Q: The target is a DUF503 domain-containing protein, with this sequence: MVIGAATFELEITDGVTLKDKRQVVRSLLDRLRHQLRVAAAEVDDLNSRQFATIAVVTVSNKDAVVHRTLAYANTLVTSEPRVQVMDFRTEIL

The starting antibody Fv, numbered sequentially along each chain, is: VH: EVQLVESGGGLVQPGGSLRLSCAASGFTVGSHVLHWVRQATGKGLEWVSGITASGKLFYPDSVKGRFTISRENAKNSLYLQMNSLRAGDTAVYYCARRSDSILTLIYGLDVWGQGTTVTVSS VL: DIQMTQSPSTLSASVGDRVTITCRASQSIDERLAWYQQKPGKAPKLLIYKASNLYSGVPSRFSGSGSGTEFTLTISSLQPDDFATYYCKQRDYIPTFGQGTKVEIK

Predicted structure:
Amino acid sequence: MVIGAATFELEITDGVTLKDKRQVVRSLLDRLRHQLRVAAAEVDDLNSRQFATIAVVTVSNKDAVVHRTLAYANTLVTSEPRVQVMDFRTEIL
Amino acid sequence: EVQLVESGGGLVQPGGSLRLSCAASGFTVGSHVLHWVRQATGKGLEWVSGITASGKLFYPDSVKGRFTISRENAKNSLYLQMNSLRAGDTAVYYCARRSDSILTLIYGLDVWGQGTTVTVSS
Amino acid sequence: DIQMTQSPSTLSASVGDRVTITCRASQSIDERLAWYQQKPGKAPKLLIYKASNLYSGVPSRFSGSGSGTEFTLTISSLQPDDFATYYCKQRDYIPTFGQGTKVEIK
Repeated sequence: MVIGAATFELEITDGVTLKDKRQVVRSLLDRLRHQLRVAAAEVDDLNSRQFATIAVVTVSNKDAVVHRTLAYANTLVTSEPRVQVMDFRTEIL
Repeated sequence: EVQLVESGGGLVQPGGSLRLSCAASGFTVGSHVLHWVRQATGKGLEWVSGITASGKLFYPDSVKGRFTISRENAKNSLYLQMNSLRAGDTAVYYCARRSDSILTLIYGLDVWGQGTTVTVSS
Repeated sequence: DIQMTQSPSTLSASVGDRVTITCRASQSIDERLAWYQQKPGKAPKLLIYKASNLYSGVPSRFSGSGSGTEFTLTISSLQPDDFATYYCKQRDYIPTFGQGTKVEIK
């Protein structure tokens, strides 16, 4: 059993209100869950208009599948024009 | 044991250059946000550069264009290239690691070196 | 740039005293603040992260509070080991430190 996690530290580039930030984050989380079938949540900076920290968790019986899924998650998040990825980190648990 | 050890400090004339090194042990430099922080004698702490795990670089205006942060994963080391040095750059220079554990999300500078002294004087 | 302003700059206290140090940010930083302790000739040590969480190994007499623009560090009963300089720092990617608060023996 292989468990992989990733965190994304994000800056919201166009956010005016906390509601605007939360809409961007919800959209990202929904796409991560739907397209990659990962568990995803906002885990820090919940009340910041400017920043968000999101996490992704996935499980497989193969290391290569976990790494590929986390790489796809990075591509999905980095292609979102309303955020700047300040840092991306992965860990095998 | 997690450690950072700075080296490369010394006496240099204004306009000169110096390269600081920070050797890491007990963790991988490429997996953390790392910073250089300086402190002039009798003064407070001043941040002077940072590099993220993904390789994004940050500088304050006071050193931008003069200082360059870099890392070398093969040697597990962080560097600060300092050019066009001024008297105001005289300080103890620390390297510091941000805690980036996914499980705890601390984000604080949890490991510091003991510092290396840079003196800019004619 | 986010400026961090600490008060007081210097504080004289006796062992057993309650000590309170404040830090103000020039704009809201939510809970993105840490406290550090530094003794002469030594590197800083992390005390408090995310405004109010004790870092591992930090004695429970230390506590932090605040959010937005105003933050406090409290030492409930000052011990000899606590005579040091304390810094707040916001944790942005261009971080800034307060100017420091020196806690001296009375």

A: None of these binders has been made or assayed, so every structure and binding effect is a prediction.

Q: In the first trial, is heavy p.Ser54Ile/light p.Asp92Asn a gain-of-affinity pair?

A: Yes, predicted affinity improves greatly. Heavy Ile54 gives up serine's side-chain hydrogen bond to target Asp87, keeps the backbone one, and rests against target Asp87 and Phe88. Light Asn92 settles onto target Phe51, which the aspartate only grazes. Added packing and less negative charge near an acidic surface may both help. This variant becomes the parent sequence.

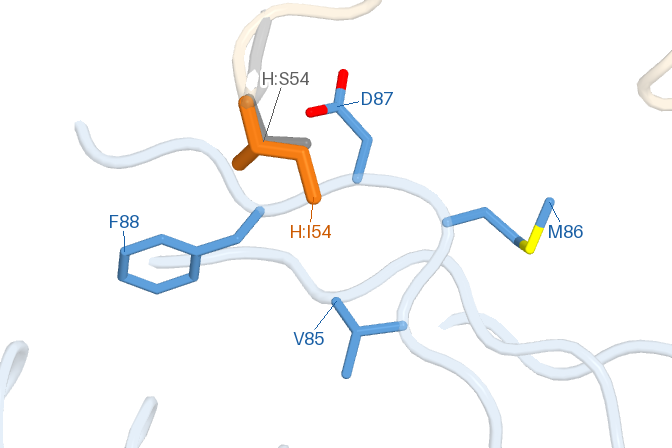
Heavy p.Ser54Ile, with the old side chain in gray, the new one in orange, and target Val85 through Phe88 in blue. Each close-up shows one of several predicted models, with close polar atoms joined by dashes; the description keeps to bonds found in a majority of the models.

Q: What happens to binding in the light p.Arg32Tyr/light p.Asn92Ser variant?

A: It is predicted to fall sharply, so the parent sequence stays. Light Tyr32 hydrogen-bonds to target Asp44 and the Asp45 backbone, but arginine's salt bridge to Asp45 is gone. Both substituted positions also lose their hold on target Phe51. The new hydrogen bonds apparently cannot cover those losses.

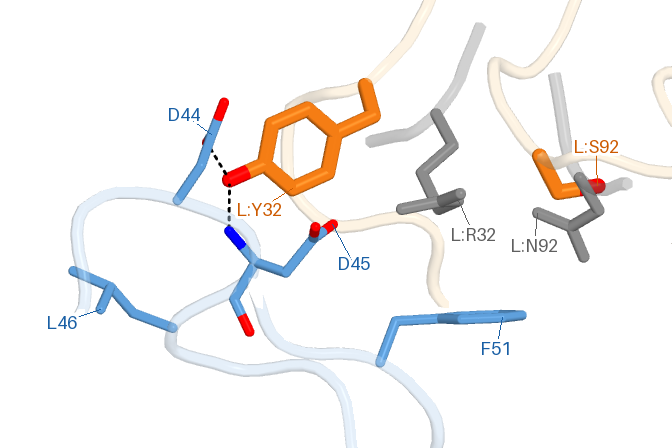
Light p.Arg32Tyr/light p.Asn92Ser beside target Asp44, Asp45 and Phe51.

Q: Does heavy p.Ala53Ser/light p.Leu33Phe improve binding, or is it a liability?

A: It improves predicted binding, and both substitutions join the parent sequence. Heavy Ser53 keeps the backbone hydrogen bond to target Asp87 and trades alanine's contact with target Arg89 for further hydrogen bonds to Asp87 and the Phe88 backbone. Nearby, heavy Thr52 gains a hydrogen bond to the target Met86 backbone. A small hydroxyl seems to suit this strand. Light residue 33 has no lasting target contact in either form, though it could help indirectly.

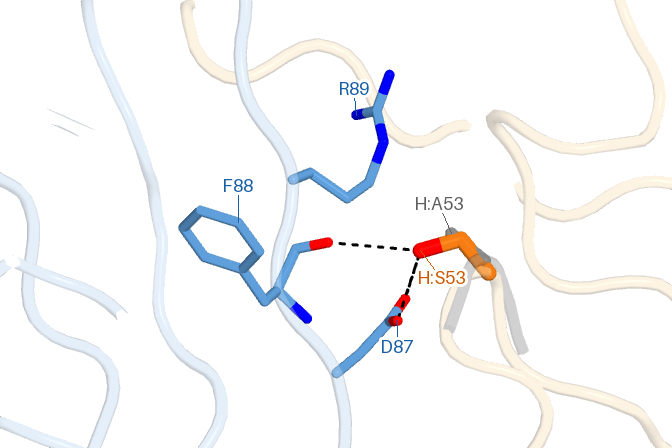
Heavy p.Ala53Ser beside target Asp87, Phe88 and Arg89.

Q: Does heavy p.Asp100Ser/heavy p.Leu103Phe hurt binding?

A: Yes, computed binding weakens, and the pair is dropped. Heavy Ser100 removes a negative charge near target Glu9 and keeps the backbone hydrogen bond to target Arg89, but loses aspartate's packing there. Heavy Phe103 reaches target Glu91 as well as Leu93, while heavy Ile102 shifts off target Ala6 and Thr90. Disturbing this loop may cost more than the charge relief gains.

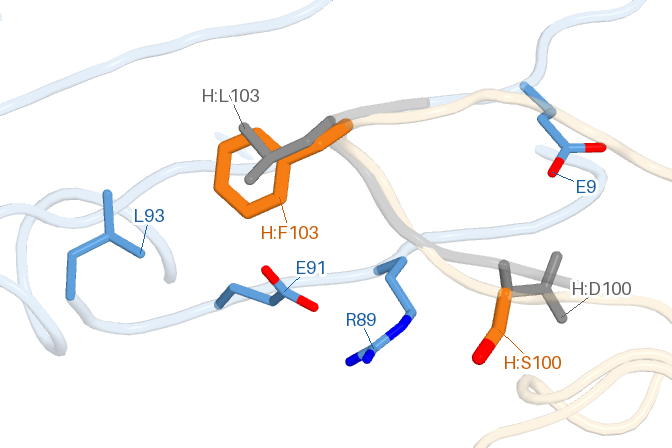
Heavy p.Asp100Ser/heavy p.Leu103Phe with target Glu9, Arg89, Glu91 and Leu93.

Q: Is heavy p.Asp100Ser/light p.Ile94Pro a gain-of-affinity pair?

A: No, it reduces predicted affinity and is not kept. Heavy Ser100 now only brushes target Arg89, and the backbone hydrogen bond passes to heavy Ser99. Light residue 94 makes no persistent contact before or after, but neighbouring light Tyr93 loses its hydrogen bond to target Glu9, perhaps because proline reshapes the loop.

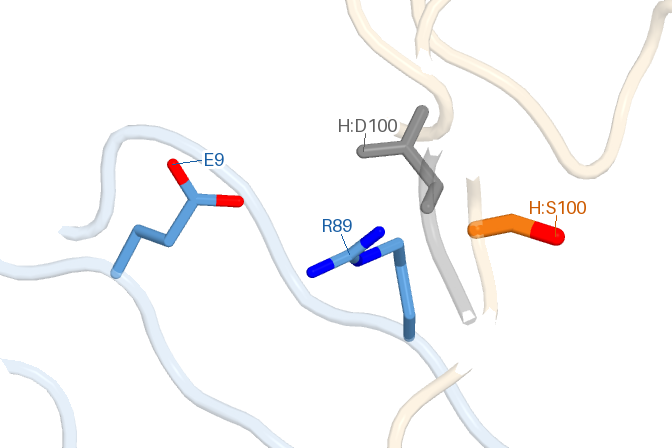
Heavy p.Asp100Ser with target Glu9 and Arg89.

Q: What happens to binding with heavy p.Leu103Phe/light p.Ile94Pro?

A: It is expected to go down, so the parent sequence stands. Heavy Phe103 again adds contact with target Glu91 while heavy Ile102 leaves target Thr90. Light Tyr93 again loses its hydrogen bond to target Glu9, and also leaves target Phe51. These recurring losses suggest a cost for each substitution, though neither is tried alone.

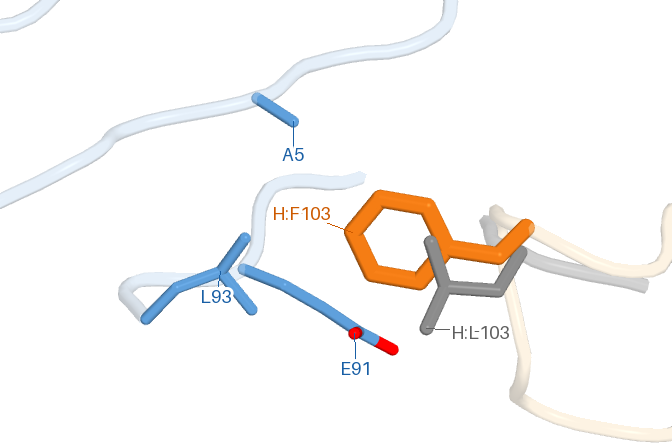
Heavy p.Leu103Phe with target Ala5, Glu91 and Leu93.

Q: Does heavy p.Leu105Asn/heavy p.Tyr107Gly improve binding, or is it a liability?

A: It's a major predicted liability and is set aside. Heavy Leu105 lies against target Val43, a hydrophobic match that polar asparagine scarcely maintains. Heavy Tyr107 leans on target Glu9, and glycine leaves no side chain to do so. Glycine may also loosen the loop.

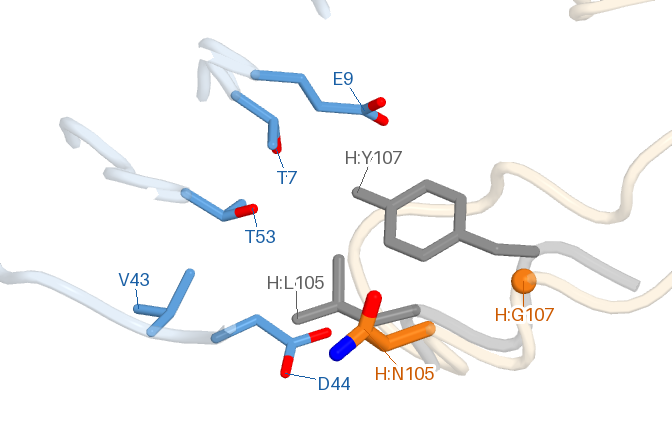
Heavy p.Leu105Asn/heavy p.Tyr107Gly with target Glu9, Val43 and Asp44.

Q: Does heavy p.Ser53Pro/heavy p.Leu103Phe hurt binding?

A: Yes, modelled binding suffers badly, and neither is kept. Heavy Pro53 still touches target Asp87, but has neither a hydroxyl nor a backbone NH, and serine's hydrogen bonds to target Asp87 and Phe88 vanish. Heavy Thr52 and Ile54 lose their hydrogen bonds to the same strand. Heavy Phe103 adds its contact with target Glu91, apparently without compensating.

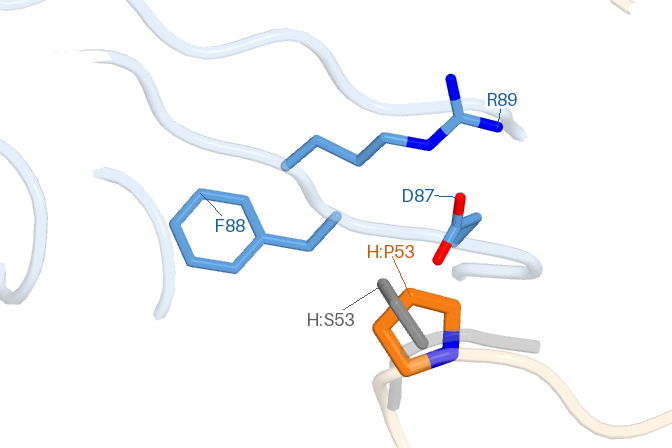
Heavy p.Ser53Pro beside target Asp87, Phe88 and Arg89.

Q: Is heavy p.Ser53Tyr/heavy p.Phe58Ile a gain-of-affinity pair?

A: No, predicted affinity drops steeply, leaving the parent sequence unchanged. Heavy Tyr53 lies against target Phe88 and Arg89, but of serine's hydrogen bonds it retains only the backbone one to target Asp87. Heavy Ile58 loses phenylalanine's contact with target Met86, and heavy Thr52 and Ile54 lose their contacts with that methionine too.

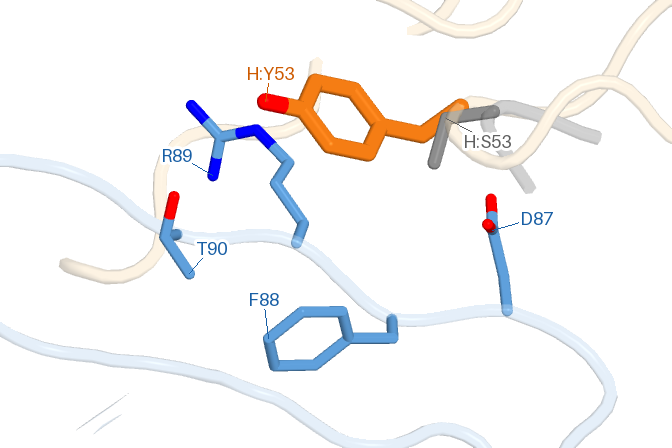
Heavy p.Ser53Tyr beside target Asp87 through Thr90.

Q: What happens to binding in the heavy p.Thr52Ile/light p.Arg32His variant?

A: It is predicted to go down greatly, and the variant is dropped. Its modelled placement is too uncertain for new contacts to explain why. On chemistry alone, isoleucine lacks the hydroxyl that probably links heavy Thr52 to the target Met86 backbone, and a mostly neutral histidine would poorly replace light Arg32 opposite target Asp45.

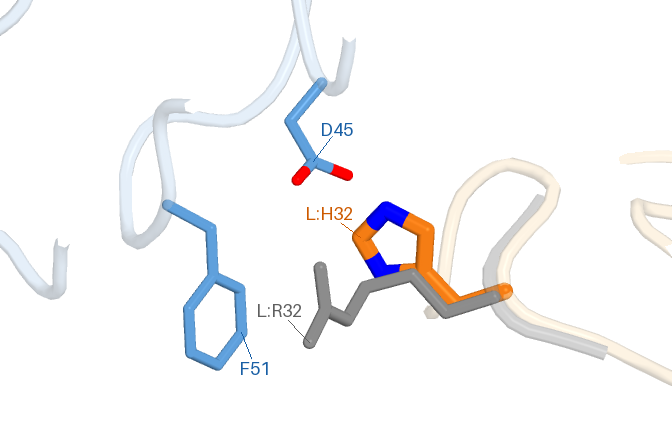
Light p.Arg32His with target Asp45 and Phe51, the variant overlaid on the parent's pose.

Q: Does heavy p.Leu105His/light p.Arg32Val improve binding, or is it a liability?

A: It's a severe liability in the predictions and goes no further. Heavy His105 loses leucine's contact with target Val43. Short, uncharged light Val32 only skims target Asp44 and Asp45, giving up the salt bridge and the packing on target Phe51. Heavy Ser53 and Ile54 also lose hydrogen bonds, suggesting a wider shift.

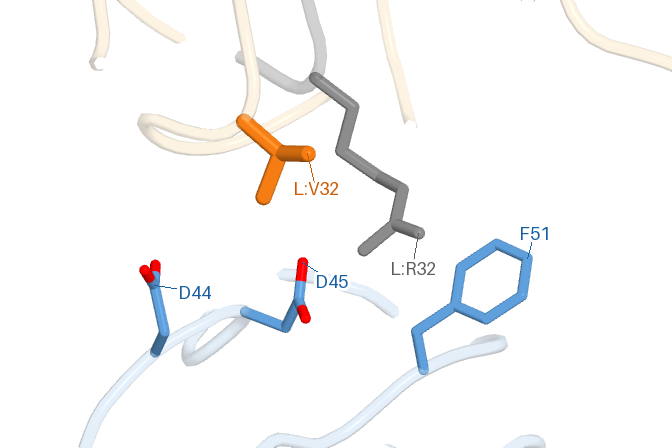
Light p.Arg32Val with target Asp44, Asp45 and Phe51.

Q: Does heavy p.Ile54Ala/light p.Asn92Asp hurt binding?

A: Yes, it greatly hurts predicted binding, so the parent sequence holds. Heavy Ile54 spans target Val85 through Phe88, whereas alanine keeps no stable contact. Restoring light Asp92 exchanges packing on target Phe51 for a negative charge near target Glu9. This echoes the first trial, again without separating the two positions.

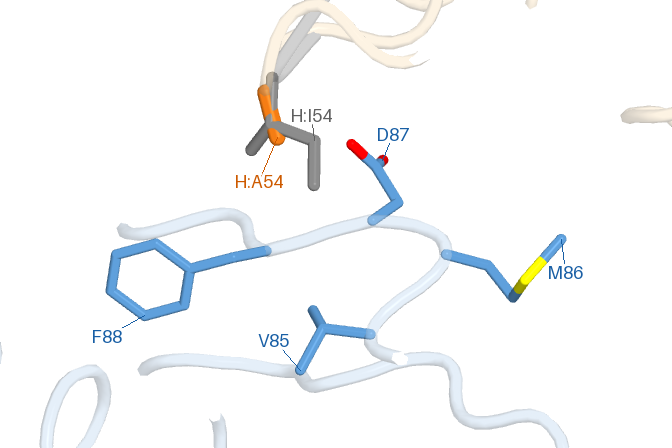
Heavy p.Ile54Ala beside target Val85 through Phe88.

Q: Is heavy p.Tyr107Arg/light p.Lys50His a gain-of-affinity pair?

A: No, it reduces computed affinity and is not adopted. Where tyrosine simply rests on target Glu9, heavy Arg107 forms salt bridges with target Glu9, Asp44 and Asp45 and a hydrogen bond to target Thr53. Light His50, however, loses lysine's salt bridge to target Asp44. That loss, or the cost of stripping water from arginine, may outweigh the gains; the contacts alone don't settle it.

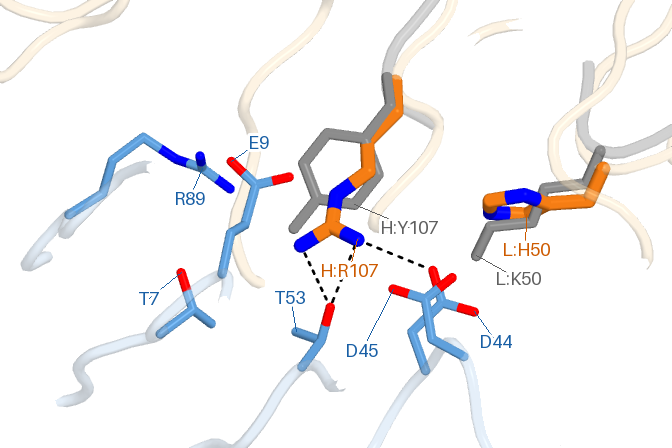
Heavy p.Tyr107Arg/light p.Lys50His with target Glu9, Asp44, Asp45 and Thr53.

Q: What happens to binding with heavy p.Ser53Phe/heavy p.Leu103Phe?

A: It is expected to fall a long way, and the pair is discarded. Like tyrosine, heavy Phe53 lies on target Phe88 and Arg89 at the expense of serine's side-chain hydrogen bonds. Heavy Ile54 again leaves target Val85 and Met86, so a ring may displace the loop. Heavy Phe103 simply keeps leucine's contact with target Leu93.

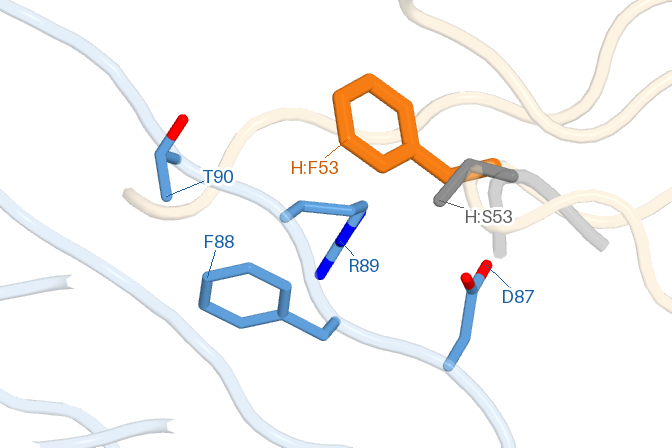
Heavy p.Ser53Phe beside target Asp87 through Thr90.

Q: Does heavy p.Ser101Asp/light p.Lys50Tyr improve binding, or is it a liability?

A: It's a large predicted liability and is not carried forward. Heavy Ser101 hardly meets target Glu91, and aspartate puts a like charge beside it. Light Tyr50 touches target Asp44 but cannot form lysine's salt bridge. Both changes plausibly worsen the charge match.

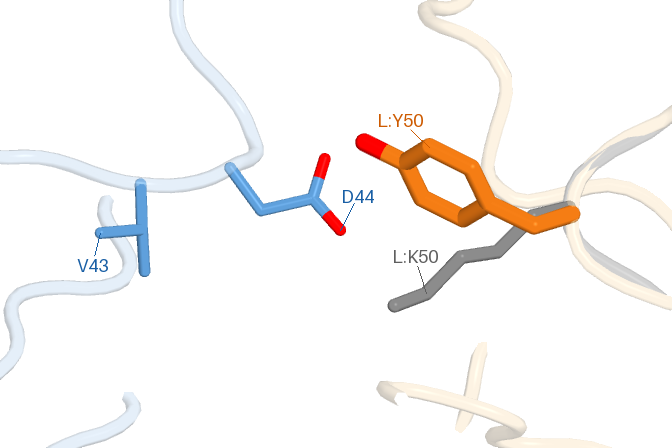
Light p.Lys50Tyr with target Val43 and Asp44, the parent overlaid on the variant's pose.

Q: Does heavy p.Val33Ser/light p.Lys50Tyr hurt binding?

A: Yes, modelled binding is much weaker, and the parent sequence remains. Heavy Ser33 hydrogen-bonds to target Asp87, which valine only grazes, and light Tyr50 hydrogen-bonds to target Asp44. But lysine's salt bridge is lost, along with the heavy Ile54 backbone bond to target Asp87 and the heavy Leu105 contact with target Val43.

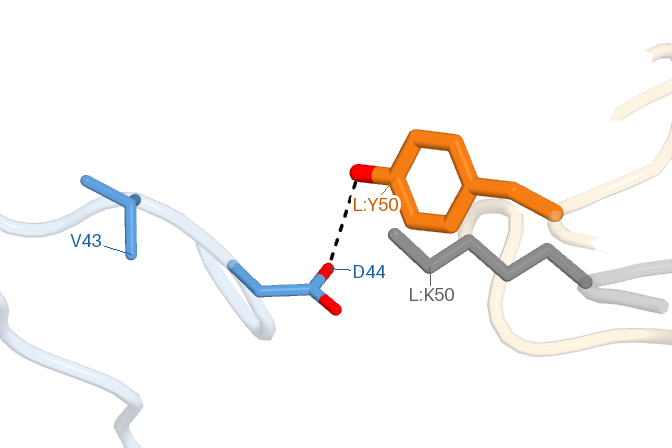
Light p.Lys50Tyr with target Val43 and Asp44.

Q: Which design is best overall?

A: The third trial's, which carries heavy p.Ala53Ser/heavy p.Ser54Ile/light p.Leu33Phe/light p.Asp92Asn. Its predicted binding is far better than the starting design's, and its interface is modelled with confidence. Its sequence is: VH: EVQLVESGGGLVQPGGSLRLSCAASGFTVGSHVLHWVRQATGKGLEWVSGITSIGKLFYPDSVKGRFTISRENAKNSLYLQMNSLRAGDTAVYYCARRSDSILTLIYGLDVWGQGTTVTVSS VL: DIQMTQSPSTLSASVGDRVTITCRASQSIDERFAWYQQKPGKAPKLLIYKASNLYSGVPSRFSGSGSGTEFTLTISSLQPDDFATYYCKQRNYIPTFGQGTKVEIK

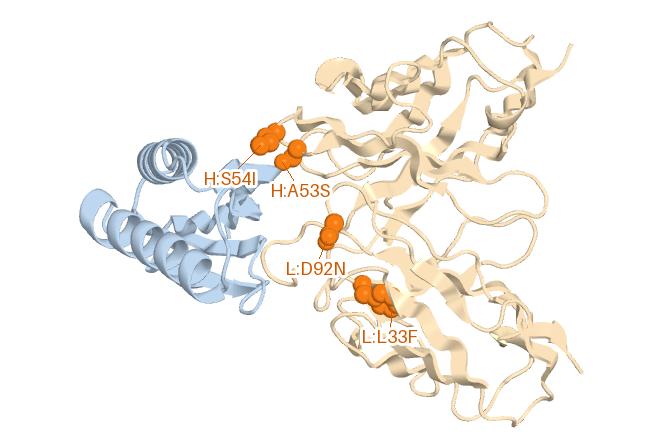
The whole final complex, with the target in pale blue, the binder in pale orange, and side chains that differ from the start as orange spheres.

Q: What does this target want from a binder?

A: Because the substitutions come in pairs, preferences at single positions are inferences. Along the target strand from Gln84 to Arg89, the predictions favor small hydroxyl side chains at heavy 52 and 53, with hydrophobic bulk from heavy Ile54 and Phe58. They also favor keeping the heavy CDR3 packing: Asp100 on target Arg89, Tyr107 on target Glu9, and aliphatic Ile102, Leu103 and Leu105 on target Thr90, Leu93 and Val43, respectively.

For the acidic patches, they favor positive partners: light Arg32 for target Asp45, light Lys50 for target Asp44, and the unvaried heavy Arg98 for target Glu9 and Asp87. Neutral light Asn92 and aromatic light Tyr93 cover target Phe51.

They disfavor aromatic rings or proline at heavy 53, alanine at heavy 54, phenylalanine at heavy 103, polar residues at heavy 105 and proline at light 94. They also argue against placing new acids near the target's own, or trading the light chain's salt bridges for neutral hydrogen bonds.